An arginine on a helix of bacterial ferrous iron transport protein A, our target, sat where the two chains of an antibody Fv met, and it formed salt bridges with both. Every structure and every change in binding you will see here was computed by a model, and none was measured.

The target sequence: MILNKRPVFSNRSPRTHSLSTVPAGTTVRIGAVEGDRTTRFRLLELGFTPGQEITPVASAPFGGPVAVALRGTIVALRSAEADCIRL

The starting Fv: VH: QVQLVQSGAEVKKPGASVKVSCKASGYTLTSYIAQWVRQAPGQGLEWMGEIHVRPGVTEYTENFKDRVTMTRDTSTSTVYMELSSLRSEDTAVYYCARKDADLYTYGKNEVWGQGTLVTVSS VL: DIQMTQSPSSLSASVGDRVTITCGASENTNNKVNWYQQKPGKAPKLLIYGADNLADGVPSRFSGSGSGTDFTLTISSLQPEDFATYYCQNDNDIHVTFGQGTKVEIK

A model of the two together, with the target as the first chain:
């Protein structure tokens, strides 16, 4: 709908609408994948695509990696990458 | 070395659709981005959108979102751009380009097709 | 979307001249700015990627510089084959944008 411009208070949106804010064990559906083009390419290639359901299962302290369940596998994302996955 | 070969020139009437193909020759990877850029006569380059070939995910600019569809056929190493509801201002050369987003190959493996002239006239 | 504003829109110069073309971005590009050369009837050719990296096979007289929102393409000694139109491109956002182009004519 909001074409490219994006959703977007998402231009300056707080992180409150990203994978980074989802409690472990809670399944959510990806709305969009943001970030620079290299990060988006990697996330999309891993299967983090719009409409995909994902579940964070663990995170390391101090902004460390987030373990995410995706299609029956566990993928580790850096916190900056998790911030790029919008709900 | 990868080459991109596009389908031939087309002449269309207003209101019609056009589907341009872009076939990769050489060995083909499934992990790349195909972009479409057009250029009206005497004008600059206009990015229309892209398709991430492996996941099939597309991004389109606002100007084209409602009229463009980009698809791929991995078995033939071909991507397609279809533009509907054509108007005279859609007369342009349409280019496909392959662009790697891999950090090790970024900027090194960019390849452009030869362009496809689409003329829209009554 | 990030808007890219090129200057000048055209210029004329003699063989051997130093030519500079500038490009201003409406927002920070994280230096993901590319430069292209296009000759009539041909597809664009990548010259510079990531603000200052010379693409393979591009002569060393071409260079890029700048950061943030202000970028420059320089041709240190213009050659007859450099007659072309040059475009900057922002490659940082989910949508790619080009500048309007700069036509370089050789006297």
């Amino acid at each position: 709908m909001i074409l490219n411009k994006r959703p977007v208070f998402s231009n300056r949106s707080p992180r409150t609408h990203s994978l980074s804010t989802v409690p472990a064990g809670t399944t959510v559906r990806i709305g969009a994948v943001e970030g620079d083009r290299t990060t988006r390419f990697r996330l999309l290639e891993l299967g983090f695509t719009p409409g995909q359901e994902i579940t964070p299962v663990a995170s390391a302290p101090f902004g460390g990696p987030v373990a995410v369940a995706l299609r029956g596998t566990i993928v580790a994302l850096r916190s900056a990458e998790a911030d790029c996955i919008r709900l | 070395q990868v080459q991109l070969v596009q389908s031939g020139a087309e002449v269309k009437k207003p209101g019609a659709s056009v589907k341009v193909s872009c076939k990769a020759s050489g060995y083909t990877l499934t992990s790349y981005i195909a972009q479409w850029v057009r250029q009206a006569p005497g004008q600059g380059l206009e990015w229309m959108g892209e398709i991430h070939v492996r996941p099939g995910v597309t991004e389109y600019t606002e100007n084209f979102k409602d009229r463009v569809t980009m698809t791929r056929d991995t078995s033939t190493s071909t991507v397609y751009m279809e533009l509907s509801s054509l108007r005279s201002e859609d007369t342009a050369v349409y280019y496909c380009a392959r662009k790697d987003a891999d950090l090790y190959t970024y900027g090194k493996n960019e390849v452009w097709g030869q362009g496809t002239l689409v003329t829209v006239s009554s | 979307d990030i808007q890219m504003t090129q200057s000048p829109s055209s210029l004329s110069a003699s063989v051997g001249d130093r030519v500079t073309i500038t490009c201003g971005a409406s927002e920070n590009t994280n230096n993901k700015v590319n430069w292209y050369q296009q000759k009539p009837g041909k597809a664009p050719k990548l010259l510079i990627y990531g603000a200052d990296n010379l693409a393979d096979g591009v002569p060393s007289r071409f260079s890029g510089s700048g950061s943030g929102t202000d970028f420059t393409l320089t041709i240190s000694s213009l050659q007859p084959e450099d007659f072309a139109t040059y475009y900057c491109q922002n490659d940082n956002d989910i949508h790619v944008t080009f500048g309007q182009g700069t036509k370089v004519e050789i006297k």

Numbering runs sequentially along each chain, without an antibody numbering scheme. That arginine was the target's Arg37, and the same helical face carried Arg40, Phe41, Leu44 and Glu45. A script chose the substitutions, making each design from the running best.

## Design 1

We began with heavy-chain Tyr32Pro and Leu103Glu. The tyrosine had grazed the target's Phe41, and the leucine its Thr38. The verdict on predicted binding: much worsened. The model could not place the Fv with confidence. Proline may have distorted CDR-H1, or the new charge may have been unwelcome.

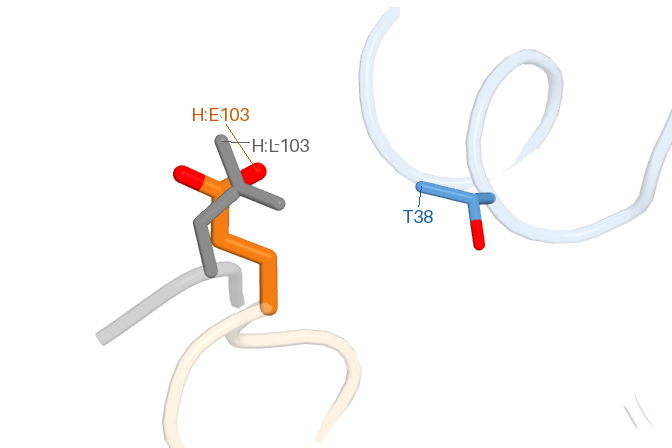
Heavy-chain Leu103Glu near target Thr38, with the old side chain gray, the new one orange and target residues blue. Here and below, any dashes link polar atoms that lie close in one sampled model; the text counts only contacts that most of the models share.

## Design 2

Next came heavy-chain Glu59Gln and light-chain Ile94Asp. Both old residues met the target's Arg40, the glutamate through a salt bridge and the isoleucine through packing. The pair was evaluated for predicted binding, and the call was strongly unfavorable. No reliable pose emerged. Moving an acid to another spot beside the arginine apparently did not replace what was removed.

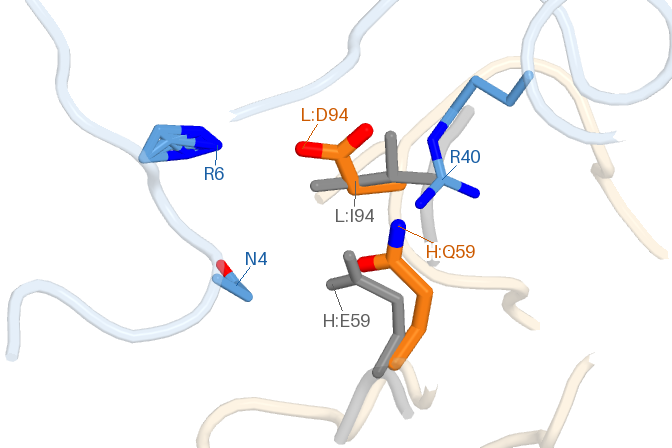
Light-chain Ile94Asp and heavy-chain Glu59Gln, laid onto the earlier pose, with target Asn4, Arg6 and Arg40.

## Design 3

Heavy-chain Glu50Lys was paired with light-chain Asp91Gly. Glu50 had formed salt bridges with the target's Arg37 and Arg40, and Asp91 with Arg37. Honestly, this mutant looked like a big step backward in the prediction. Its placement was uncertain, plausibly because the arginines lost acidic partners and now faced a positive charge.

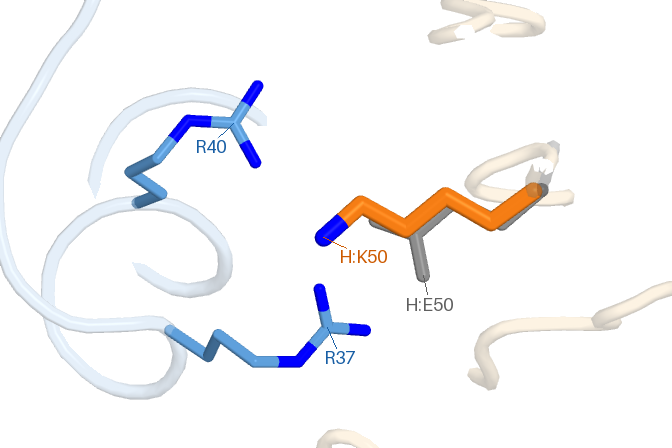
Heavy-chain Glu50Lys, laid onto the earlier pose, with target Arg37 and Arg40.

## Design 4

Light-chain Asp91Leu and Ile94Leu replaced that same partner of the target's Arg37 and the isoleucine against its Arg40. Predicted binding held about steady, and the starting design remained the running best. In a shifted pose, Leu91 only brushed Arg37, while Leu94 rested against Arg40 and made a backbone hydrogen bond to Arg37. That bond may have offset the lost salt bridge.

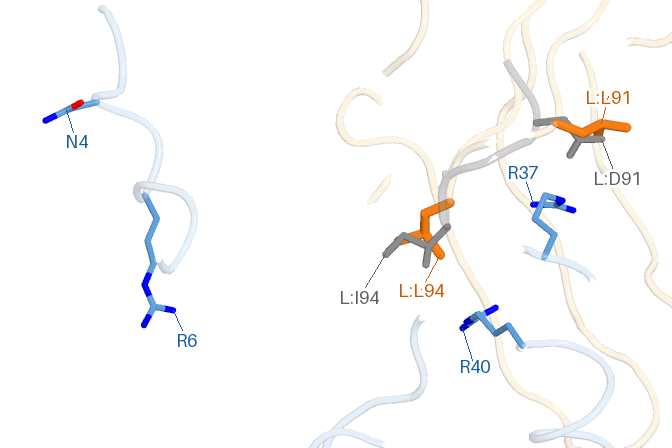
Light-chain Ile94Leu and Asp91Leu with target Asn4, Arg6, Arg37 and Arg40.

## Design 5

Heavy-chain Ile33Met changed a residue lying against the target's Phe41, and light-chain Asp91Trp again removed a salt bridge to Arg37. The computed call on binding was unfavorable. The model gave no dependable pose. Tryptophan may have crowded the arginine, though the methionine could also have been responsible.

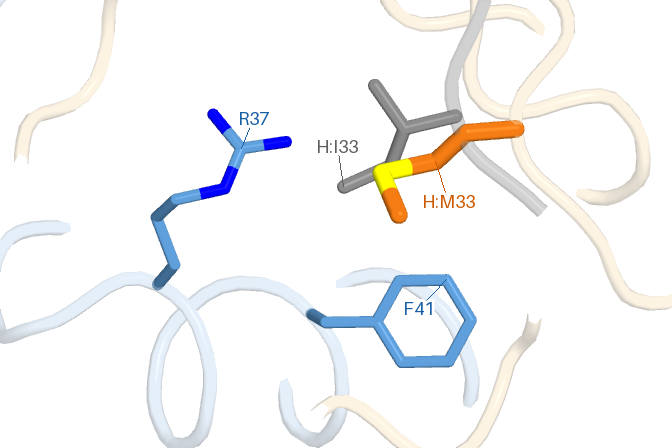
Heavy-chain Ile33Met with target Arg37 and Phe41.

## Design 6

Heavy-chain His52Tyr came alone, in CDR-H2, where the histidine had leaned on the target's Phe41 and Leu44. This one looked like an improvement in predicted binding, and it became the running best.

Tyrosine kept those contacts and reached Arg40, both packing against it and forming a hydrogen bond. The pose shifted, bringing heavy-chain Ile33, Glu50 and Tyr106 against Arg37, although heavy-chain Glu59 lost its salt bridge. A larger ring with a polar tip probably suited this spot, where a hydrophobic patch bordered a charge.

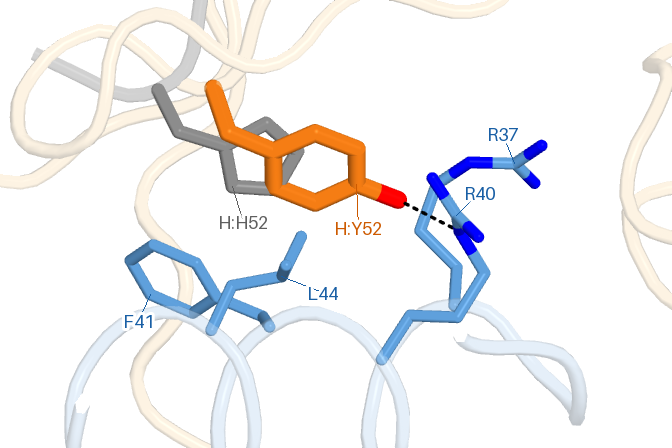
Heavy-chain His52Tyr with target Arg37, Arg40, Phe41 and Leu44.

## Design 7

Now take heavy-chain Gly107Phe with light-chain His95Tyr. The glycine, in CDR-H3, had made no consistent contact, and the histidine had skimmed the target's Arg37. The modelled binding verdict: improved. Both substitutions were carried forward.

Phe107 settled against Arg37 and Phe41, while Tyr95 stayed peripheral. As the pose adjusted, heavy-chain Glu59 regained Arg40 and Tyr106 left Arg37. Aromatic rings pack well against arginines and other rings, so filling that space was a plausible explanation, but neither substitution was tested alone.

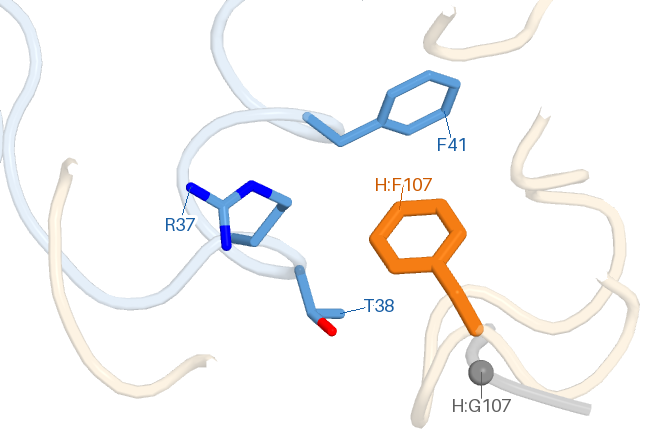
Heavy-chain Gly107Phe with target Arg37, Thr38 and Phe41, the old binder laid onto the new pose.

## Design 8

Heavy-chain Tyr52Phe removed just the hydroxyl from the ring that touched the target's Arg40, Phe41 and Leu44 and hydrogen-bonded to Arg40. Its computed effect on binding was strongly unfavorable.

The ring kept its neighbors and added Arg37, but the hydrogen bond was gone. The Fv moved, picking up the target's Lys5, Arg6 and Asp36, while heavy-chain Val57 lost Thr49 and Pro50. Since histidine had also fared worse than tyrosine, I would infer that a hydroxyl reaching Arg40 helped hold the pose.

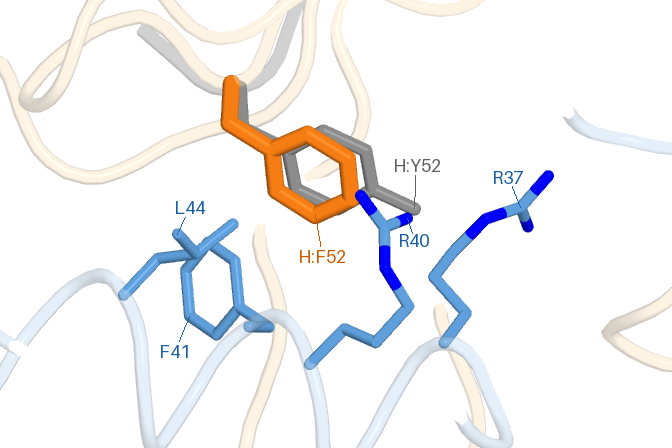
Heavy-chain Tyr52Phe with target Arg37, Arg40, Phe41 and Leu44, the old binder laid onto the new pose.

## Design 9

Light-chain Asp91Val changed the CDR-L3 salt-bridge partner of the target's Arg37 on its own. Frankly, the prediction looked like a long step backward. Valine hardly reached the arginine, and in the altered pose heavy-chain Ile33 and Glu50 stopped packing against it too. The aspartate probably positioned Arg37 for its other partners, a loss that design 4 may have compensated for.

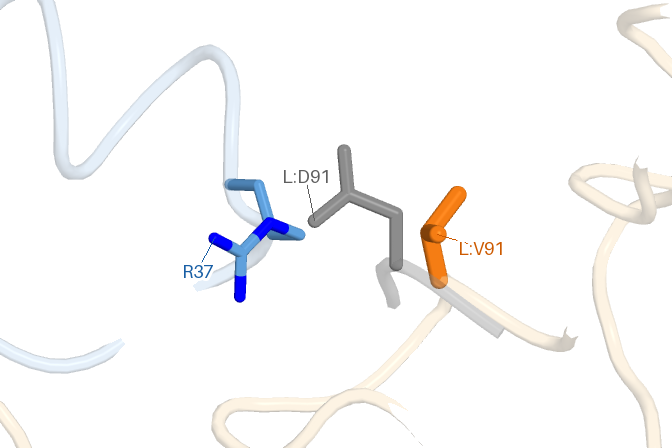
Light-chain Asp91Val with target Arg37.

## Design 10

Heavy-chain Gln35Phe replaced a glutamine in glancing contact with the target's Arg37. Predicted binding worsened. The phenylalanine found no lasting contact and the Fv shifted. Despite some gains elsewhere, light-chain Lys32 lost its salt bridge to the target's Asp36, and heavy-chain Glu50 and Tyr52 lost packing against the arginines. The ring may have displaced its neighbors.

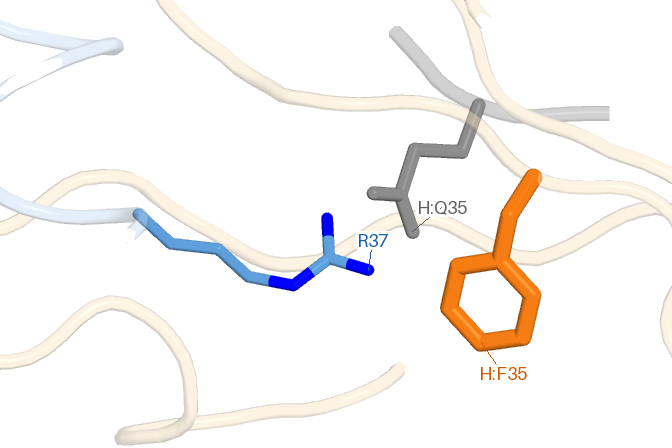
Heavy-chain Gln35Phe with target Arg37.

## Design 11

Heavy-chain Ala101Lys came with light-chain Val96Ile. The alanine had rested on the target's Phe41, and the valine had just grazed Arg37. For predicted binding, the call was favorable, and this became the running best.

Lys101 still lay against Phe41, Ile96 now pressed on Arg37, and a shift in pose brought heavy-chain Pro55 back against Leu44. Lysine formed no salt bridge, so its hydrocarbon stem may have been the useful part. Longer side chains probably fitted more snugly, though we could not divide the credit.

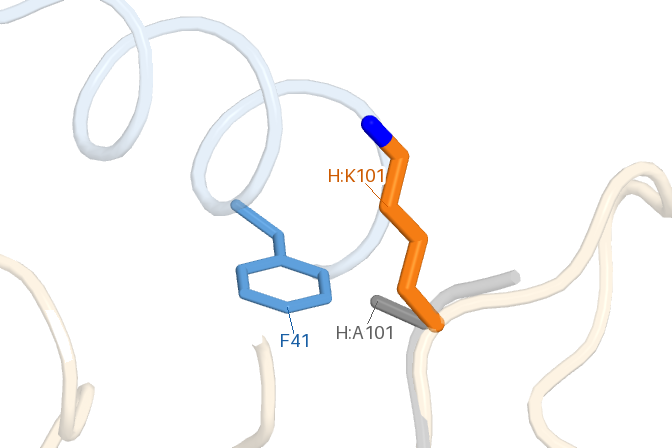
Heavy-chain Ala101Lys with target Phe41.

## Design 12

Light-chain Ile94Gln changed a residue that by now both packed against the target's Arg40 and made a backbone hydrogen bond to Arg37. In the model, it looked like a step backward. Glutamine lost both interactions and merely brushed the target's Arg6. With leucine tolerated in design 4, this suggested a preference for a hydrophobic side chain along Arg40.

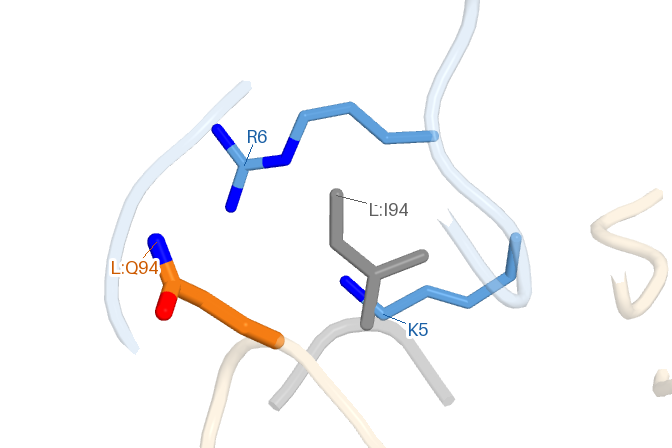
Light-chain Ile94Gln with target Lys5 and Arg6, the old binder laid onto the new pose.

## Design 13

Heavy-chain Pro55Leu replaced the proline against the target's Leu44. The verdict on expected binding: much worsened. No trustworthy pose remained to explain why. Proline restrains the backbone, so it may have shaped CDR-H2 in a way leucine could not.

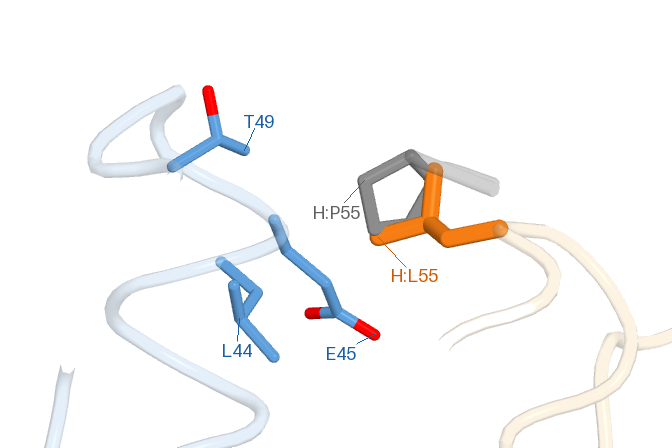
Heavy-chain Pro55Leu with target Leu44, Glu45 and Thr49.

## Design 14

Light-chain Asp91Val returned on the newer running best, where the aspartate still paired with the target's Arg37. The computed call was strongly unfavorable. The pose moved as valine barely met the arginine, heavy-chain Ile33 and Glu50 again lost their packing there, and light-chain Lys32 lost packing against Asp36. The added bulk nearby apparently could not stand in for the charge.

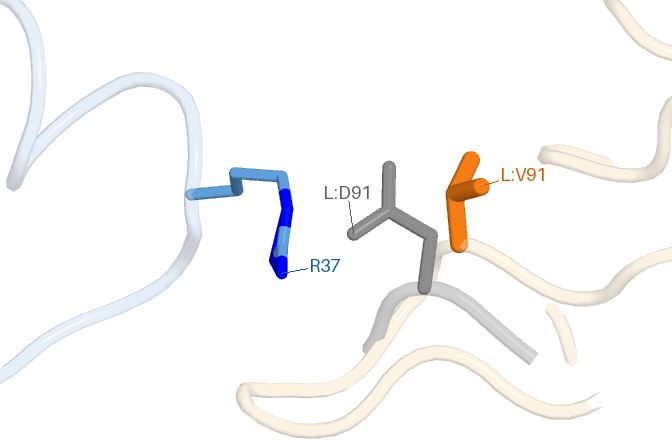
Light-chain Asp91Val with target Arg37.

## Design 15

Light-chain Asn92Tyr and Asp93Ser came together. The asparagine had no regular contact, while the aspartate made a backbone hydrogen bond to the target's Arg37. Honestly, predicted binding took a large step backward.

Tyr92 lay against the target's Asp36 and bonded to Arg37 backbone to backbone, while Ser93 scarcely touched it. But heavy-chain Ile33 and Glu50 lost packing on Arg37, and Tyr52 lost its hydrogen bond to Arg40. The new pose seemed to trade central contacts for peripheral ones.

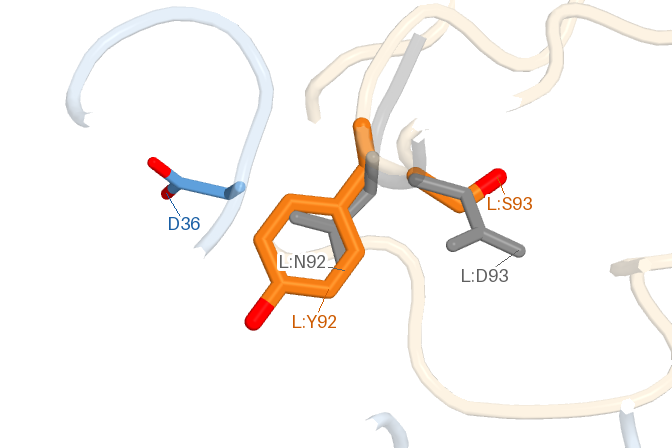
Light-chain Asn92Tyr and Asp93Ser with target Asp36, the old binder laid onto the new pose.

## Design 16

Light-chain Asn92Tyr, at that uninvolved position, was then paired with Ile94Gln, whose isoleucine engaged the target's Arg37 and Arg40. Modelled binding worsened. Tyr92 made the same new contacts, and Gln94 stayed against Arg40 without the backbone bond. The same heavy-chain contacts vanished, hinting that the tyrosine drove the shift, although it was never tested alone.

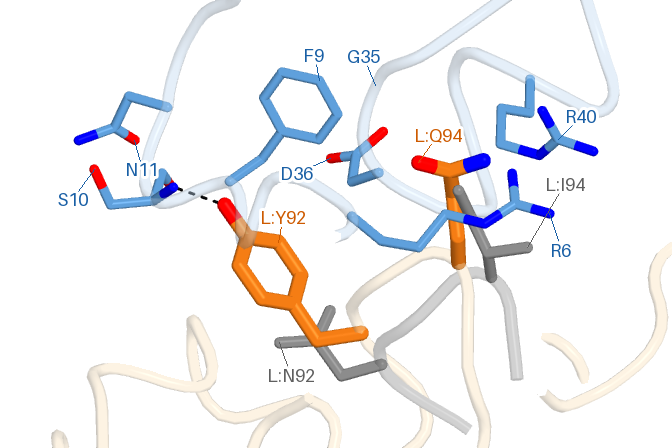
Light-chain Ile94Gln and Asn92Tyr with target residues including Arg6, Asp36 and Arg40.

## Design 17

Light-chain Asp91Val and Ile94Gln together replaced the salt-bridge partner of the target's Arg37 and the isoleucine engaging both arginines. The predicted effect on binding was strongly unfavorable. In a changed pose, Val91 only skimmed Arg37 and Gln94 only skimmed Arg40, and heavy-chain Ile33 came away from Arg37. Each substitution had hurt alone, and neither appeared to rescue the other.

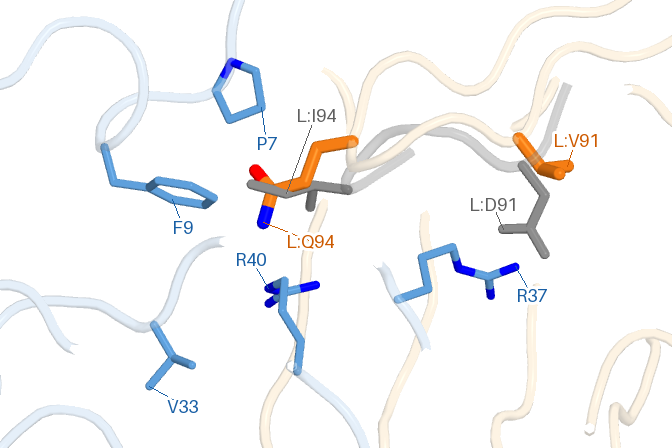
Light-chain Ile94Gln and Asp91Val with target residues including Arg37 and Arg40.

## What the target wanted

The overall best was design 11, carrying heavy-chain His52Tyr, Ala101Lys and Gly107Phe with light-chain His95Tyr and Val96Ile. It was predicted to bind far better than the start, with a moderately confident interface.

Its sequence: VH: QVQLVQSGAEVKKPGASVKVSCKASGYTLTSYIAQWVRQAPGQGLEWMGEIYVRPGVTEYTENFKDRVTMTRDTSTSTVYMELSSLRSEDTAVYYCARKDKDLYTYFKNEVWGQGTLVTVSS VL: DIQMTQSPSSLSASVGDRVTITCGASENTNNKVNWYQQKPGKAPKLLIYGADNLADGVPSRFSGSGSGTDFTLTISSLQPEDFATYYCQNDNDIYITFGQGTKVEIK

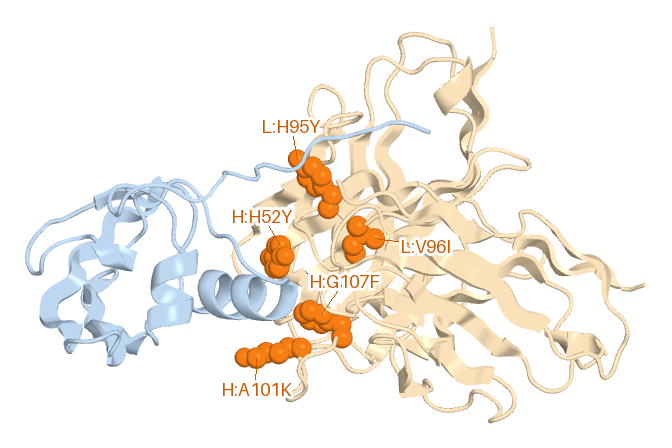
The final complex, with the target pale blue, the binder pale orange and the side chains that differ from the start as orange spheres.

The predictions favored giving the target's Arg37 and Arg40 both charge and packing. Acids at heavy-chain 50 and 59 and light-chain 91 supplied the charge, isoleucines at light-chain 94 and 96 supplied packing, and tyrosine at heavy-chain 52 added a hydrogen bond. The target's Phe41 and Leu44 suited rings and hydrocarbon, from heavy-chain Ile33, Tyr52, Pro55, Val57, Lys101 and Phe107. At the rim, heavy-chain Ser31 and Arg54 met Glu45 and light-chain Lys32 met Asp36, though none of these was varied.

The predictions argued against losing the hydroxyl at heavy-chain 52 or the proline at 55, dropping the light-chain 91 acid without compensation, and making light-chain 94 polar. They also disfavored a bulky ring at heavy-chain 35 and probably light-chain 92, where new contacts came at the expense of the hold on the arginines.